# Nanobody substitutions against a Treponema DUF4325 domain-containing protein

The target is a DUF4325 domain-containing protein from Treponema.

Target sequence: MRGYNIMETLKIAECGNGYQYQGPRFDDLGPDSGEEFRDEYLIPWLKNNNNASELCVDFEGTVLFTPSFLEESFGGAIRKGFEIVRKIQFKNIPPDVKQQLAKYINKAKKQ

Starting nanobody (the binder), numbered sequentially: QVQLQESGGGLVQAGGSLRLSCAASGNLLSFYGVGWYRQAPGKEREFVAAILNSGRLVYADSVKGRFTISRDNAKNTVYLQMNSLKPEDTAVYYCASDDFDYWGQGTQVTVSS

Folding the sequences together gives this model.
Amino acid sequence: MRGYNIMETLKIAECGNGYQYQGPRFDDLGPDSGEEFRDEYLIPWLKNNNNASELCVDFEGTVLFTPSFLEESFGGAIRKGFEIVRKIQFKNIPPDVKQQLAKYINKAKKQ
Amino acid sequence: QVQLQESGGGLVQAGGSLRLSCAASGNLLSFYGVGWYRQAPGKEREFVAAILNSGRLVYADSVKGRFTISRDNAKNTVYLQMNSLKPEDTAVYYCASDDFDYWGQGTQVTVSS
């Protein structure tokens, strides 16, 4: 081995019940929320892989993408201080949804 | 200031059909997709079908081939055509904007065996 990158991938289909149908922004609004995914799966994964050269979130298995889930999960992680979210690569996501997610990530700021 | 209102629920025998309507106020459908959700007693609310602002249609696996979502922009209304109904489809059906900010009050669908 010489000069290759280590990519760590979070497969959302392996998190909890799989988030096949993305839910609302916060836990108190309903199941499968962006808050739940952020706090239970995304942030712990970021902490465990803070030295990875490449980070990927893979949406294979997701049928319904919701604005509230995506913004709270990824924008919300940035607001909690996880700037490394800005470097995540996204797979198996419709192009229009990927573009909107990029806007959420670009606009989010640490609180 | 109600933004979404469901109608068309009722009692129907298994194998039957119902058409639910979700009437939107104002220009809500110009900015938002609309989804249908259902909740049976003692169960969590679950996704049924959605029509996104782009026009893309999404269905839960449990209803594919039996339910059809559509939109009539002239009437500012989203429809859920439910065919081949089963007792397990019994629930209160809600429509909601895809950001979950706007919800209807729900309409009961009861499918008898």

All structures and outcomes here are computational predictions, judged at the binding interface rather than measured.

## CDR2 and CDR3

The A50F mutant alters CDR2, where Ala50 only grazes target Leu64. Our model estimates that it greatly diminishes binding, and the starting design remains the parent sequence. The mutant cannot be placed reliably on the target, perhaps because the ring needs more room than this site offers.

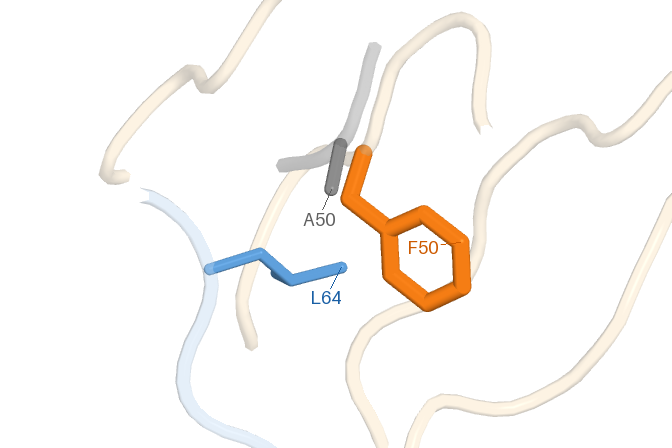
A50F beside Leu64, with the old side chain in gray, the new one in orange and target residues in blue. Dashes in these pictures mark polar contacts in a single prediction; the discussion ignores those that don't recur across predictions.

F100Y adds a hydroxyl to CDR3 Phe100, which rests against target Gly23, Pro24 and Thr66. It leaves the binder's predicted hold looser than that of the parent sequence. Again no reliable binding mode emerges; this largely nonpolar surface may not accommodate the added polar group.

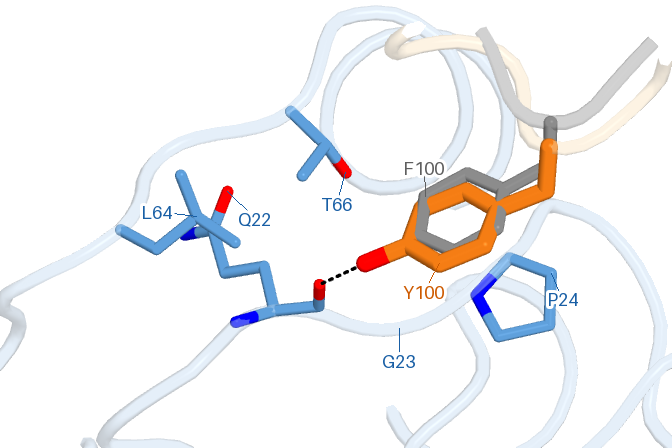
F100Y with target Gln22, Gly23, Pro24, Leu64 and Thr66.

## CDR1

G33L places a side chain at Gly33, which has no persistent target contact. Carrying it, the binder forms a stronger predicted interaction, and this mutant becomes the parent sequence. Leu33 lies against target Leu64, and binder Tyr32 now meets target Pro67. The added nonpolar packing apparently outweighs the loss of Val58's contact with target Val63 and of hydrogen bonds from Arg45 to target Leu29 and from Asp99 to target Ser68.

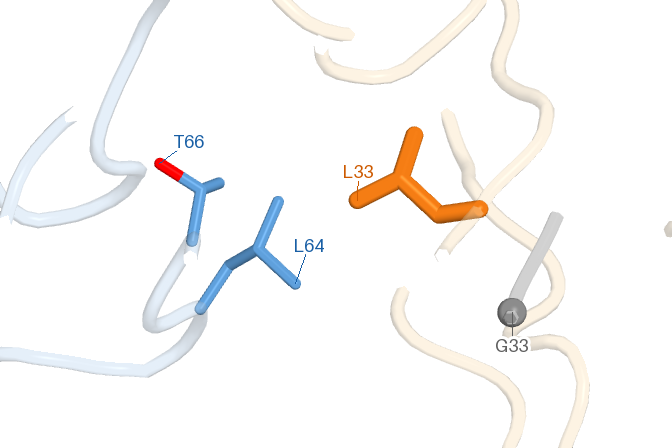
G33L with target Leu64 and Thr66.

L29S replaces the binder's Leu29, which also lacks a lasting target contact. Applied to the parent sequence, it is predicted to favor binding and is carried forward. Ser29 stays clear of the target, but Tyr32 gains a hydrogen bond to the backbone of target Phe65, and framework Tyr37 and Arg45 settle against target Pro31. The effect seems indirect, possibly through the shape of CDR1.

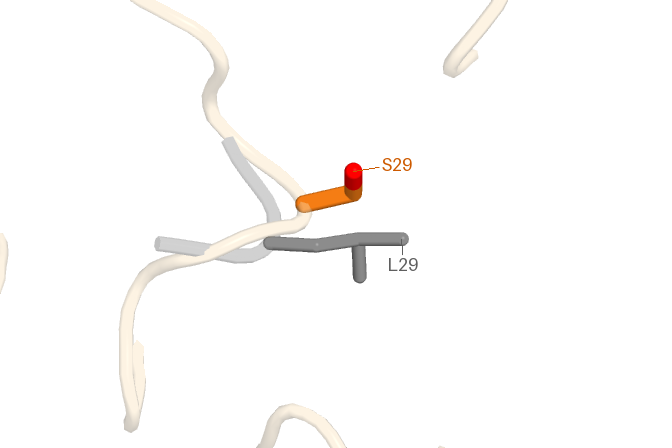
L29S, with no target residue near enough to draw.

Y32W enlarges Tyr32, which bonds to the target's Phe65 backbone and leans on its Pro67. Our model estimates that this diminishes binding, so Tyr32 stays. Trp32 keeps the proline contact but not the bond, and binder Phe100 leaves target Pro24. The indole probably fits this site less well than the phenol.

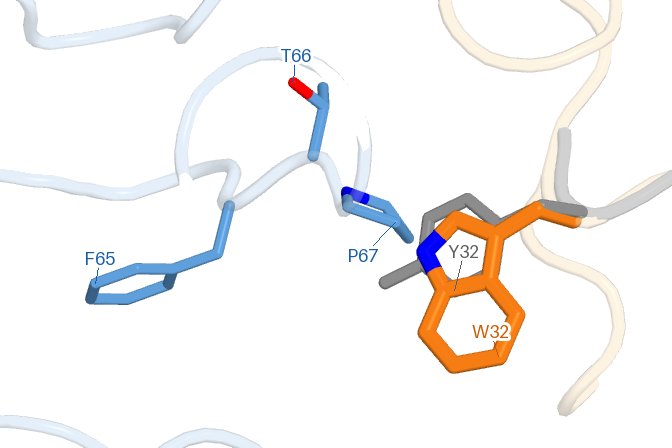
Y32W with target Phe65, Thr66 and Pro67.

## CDR2 near target Tyr21

Y59F removes the hydroxyl of Tyr59, whose backbone hydrogen-bonds to target Tyr21. The predicted hold remains about as it was, and the parent sequence is kept. The bond survives, as expected for one that needs no side chain. Framework Trp103 also reaches target Leu29, without evident benefit.

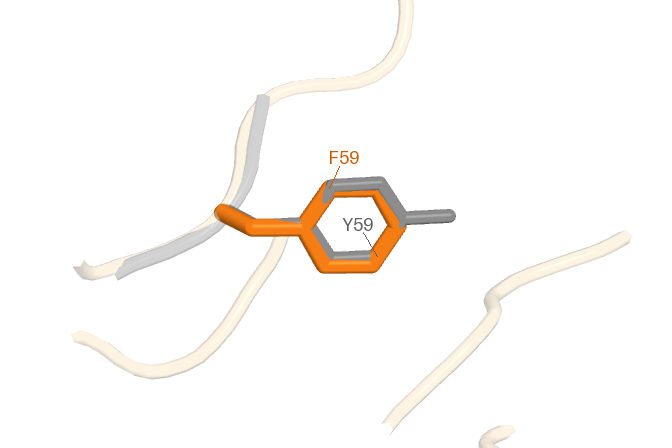
Y59F, with no target residue within drawing range.

V58L lengthens Val58, which nestles against target Tyr21 and Leu64. With it, the binder's modelled interaction is much weaker than the parent sequence's. Leu58 retains only Leu64, while Tyr59 loses its bond to target Tyr21 and Arg45 leaves target Pro31. Valine's compact, β-branched shape appears to suit this space better.

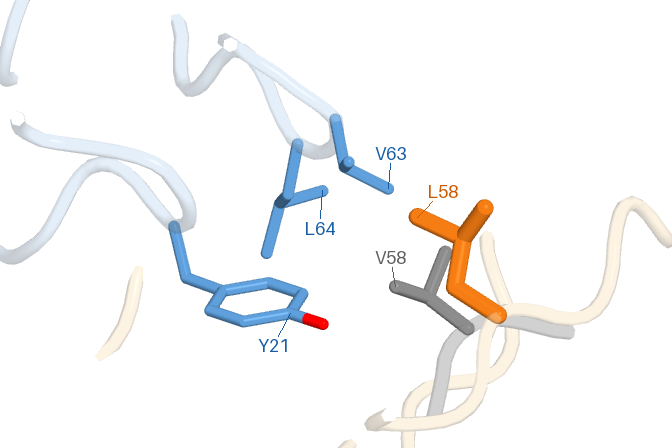
V58L with target Tyr21, Val63 and Leu64.

## The CDR loops along target Leu64–Ser68

Y32T puts a short polar side chain in place of Tyr32, the partner of target Phe65 and Pro67. The substitution disfavors binding in the prediction and is not kept. Thr32 still meets Pro67, but its hydroxyl presumably cannot reach the Phe65 backbone, and it offers less surface than a ring.

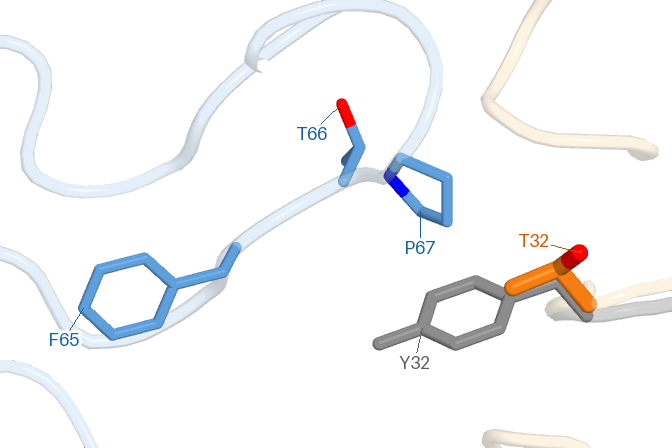
Y32T with target Phe65, Thr66 and Pro67.

F100E introduces a charge at Phe100, which now covers target Gly23, Pro24, Leu64 and Thr66. Our model estimates diminished binding. Glu100 finds no steady partner, and the binder loses Tyr32's bond to target Phe65, Tyr37's contact with Pro31 and Leu52's with Leu64. New hydrogen bonds between binder Asp98 and target Ser68 do not compensate. A carboxylate is costly to remove from water and likely suits this patch poorly.

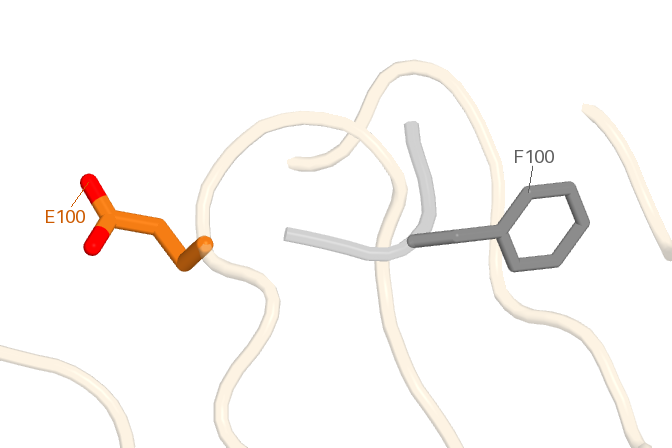
F100E, with the earlier binder laid onto the new pose and no target residue close enough to draw.

Y32V exchanges Tyr32, with its links to target Phe65 and Pro67, for a small hydrophobic residue. This loosens the predicted hold relative to the parent sequence. Val32 touches Pro67 but cannot make the side-chain hydrogen bond, and binder Leu52 parts from target Leu64. Since larger and smaller replacements all fall short, tyrosine's overall shape and reach probably matter.

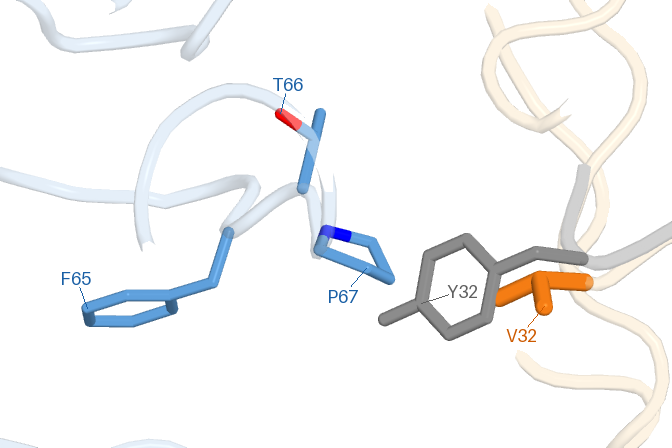
Y32V with target Phe65, Thr66 and Pro67.

L52F places a ring at CDR2 Leu52, a neighbor of target Leu64. The mutant forms a weaker computed interaction than the parent sequence. Phe52 still contacts Leu64, but Tyr32's bond to target Phe65 disappears. The extra bulk gains no new partner and may shift nearby CDR1.

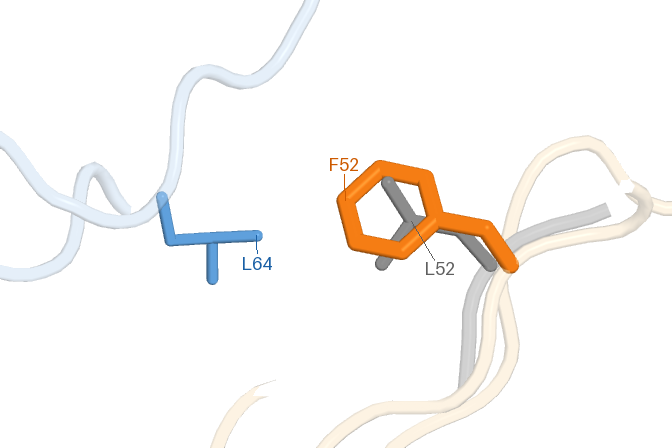
L52F with target Leu64.

D99I replaces CDR3 Asp99, which lies along target Thr66, Pro67 and Ser68 and hydrogen-bonds to Ser68, including its backbone. Applied to the parent sequence, it is predicted to strongly disfavor binding. Ile99 merely brushes target Pro24; binder Leu52 and Phe100 lose target Leu64, and Tyr37 loses Pro31. Target Pro67 and Ser68 are helical, and aspartate is well suited to accepting hydrogen bonds near the start of a helix, which an isoleucine side chain cannot do.

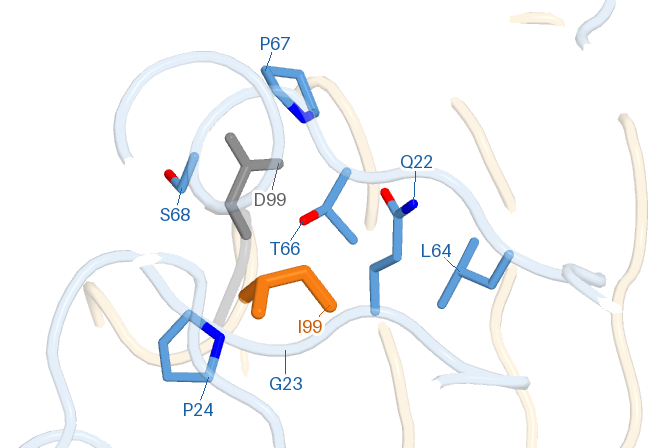
D99I with target Gln22, Gly23, Pro24, Leu64, Thr66, Pro67 and Ser68.

## CDR2 between target Tyr21 and Leu64

V58A shortens Val58, which bridges target Tyr21 and Leu64. Our model estimates that it sharply diminishes binding. Ala58 only skims target Val63, and binder Arg56 loses its hydrogen bond to that residue's backbone. Together with V58L, this suggests a closely fitted site that alanine underfills and leucine distorts.

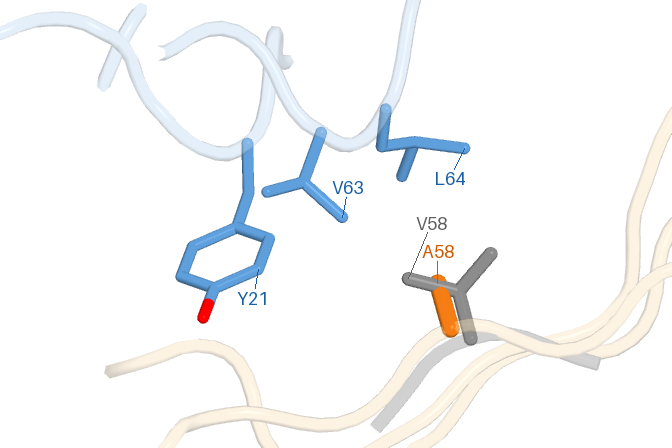
V58A with target Tyr21, Val63 and Leu64.

Y59I removes the ring of Tyr59, the residue whose backbone bonds to target Tyr21. It leaves the predicted hold essentially as it was, and the parent sequence stands. Ile59 has only slight contact with Tyr21, so neither the ring nor that bond seems decisive.

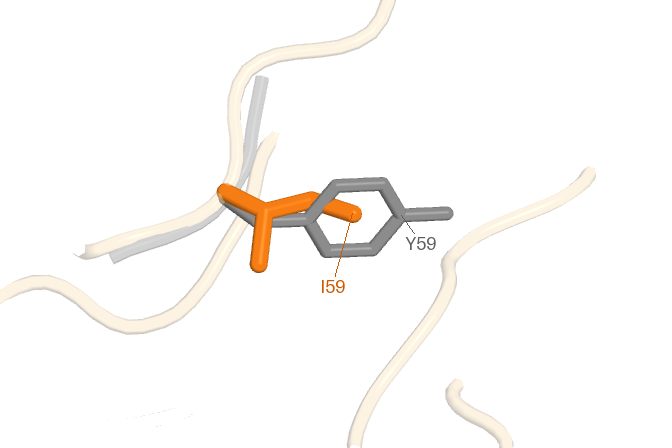
Y59I, with no target residue near enough to show.

## The binder surface around target Leu64 and Thr66

L33I moves the branch point of CDR1 Leu33, which sits against target Leu64. Carrying it, the binder forms a stronger modelled interaction, and the mutant becomes the parent sequence. Ile33 contacts both Leu64 and Thr66, plausibly because branching nearer the backbone fills this space better. Tyr32's bond to target Phe65 is lost, so that bond is evidently not indispensable.

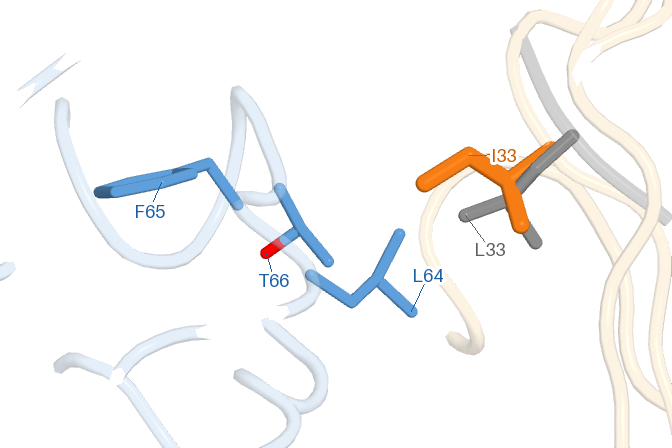
L33I with target Leu64, Phe65 and Thr66.

F100L substitutes an aliphatic chain for the Phe100 ring that spans target Gly23, Pro24, Leu64 and Thr66. It is predicted to disfavor binding, and Phe100 is retained. Leu100 reaches only Gly23 and Pro24, and binder Asp99 loses contact with target Thr66. Hydrophobicity alone seems insufficient without the breadth of the ring.

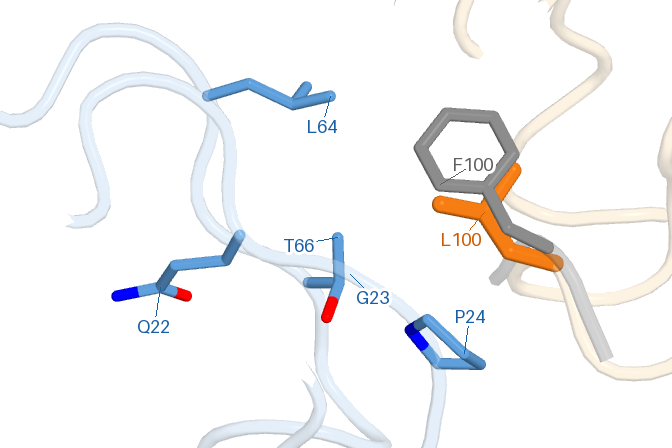
F100L with target Gln22, Gly23, Pro24, Leu64 and Thr66.

D99G removes the side chain of Asp99, which contacts target Thr66 and Pro67 and bonds to Ser68. Our model estimates that this diminishes binding. Gly99 makes only glancing contacts with target Gly23, Pro24, Arg25, Thr66 and Ser68. As with isoleucine, the missing Ser68 hydrogen bonds are the likely cause, with the milder penalty perhaps reflecting the absence of an ill-fitting side chain.

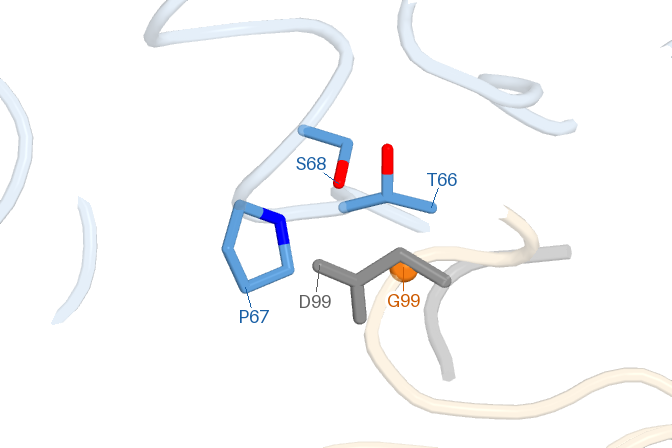
D99G with target Thr66, Pro67 and Ser68.

A50W puts an indole at Ala50, which lightly touches target Leu64. The predicted hold becomes far looser, and the parent sequence is unchanged. As with A50F, the complex cannot be modelled with confidence, consistent with a site too cramped for a ring.

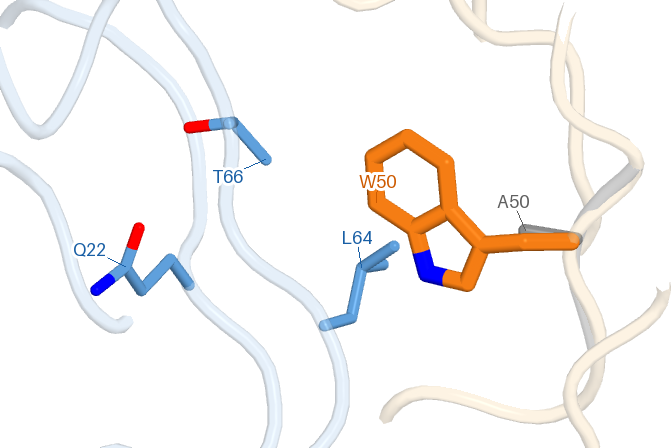
A50W laid onto the earlier design's pose, with target Gln22, Leu64 and Thr66.

## The resulting interface

The best design carries L29S/G33I, reached through Leu33. It is predicted to bind far better than the starting nanobody, with a confidently modelled interface.

Final sequence: QVQLQESGGGLVQAGGSLRLSCAASGNLSSFYIVGWYRQAPGKEREFVAAILNSGRLVYADSVKGRFTISRDNAKNTVYLQMNSLKPEDTAVYYCASDDFDYWGQGTQVTVSS

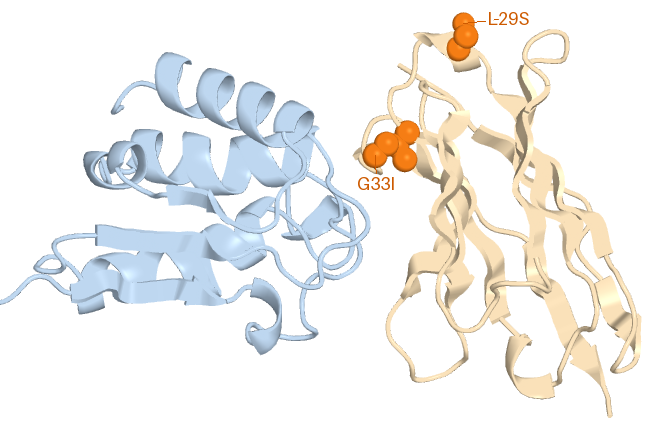
The final complex, with the target in pale blue, the binder in pale orange and side chains that differ from the start as orange spheres.

The predictions favor closely fitted nonpolar side chains around target Leu64, which binder Ile33, Phe47, Leu52, Val58 and Phe100 surround. Isoleucine suits position 33, where it also reaches target Thr66, and valine suits position 58, where it joins Phe47 against target Tyr21. Phe100 supplies a broad, nonpolar ring that extends to target Gly23 and Pro24. At the target's helical Pro67 and Ser68, the preferred partners are Tyr32 against the proline and Asp99 as a hydrogen-bond acceptor.

Other modelled contacts are not tested by substitution. Binder Tyr37 and Arg45 meet target Pro31, while Arg56, Asp101 and Trp103 bond to the backbones of target Val63, Arg25 and Leu29, respectively; Asp101 also bonds to Ser68. Serine is preferred to leucine at binder position 29 despite making no contact, and position 59 tolerates phenylalanine and isoleucine.

The predictions argue most strongly against aromatic bulk at binder position 50, a longer or shorter side chain at 58, and isoleucine at 99. They also disfavor removing the Asp99 side chain, adding a ring at 52, replacing Tyr32 with tryptophan, threonine or valine, and making position 100 smaller, more polar or charged.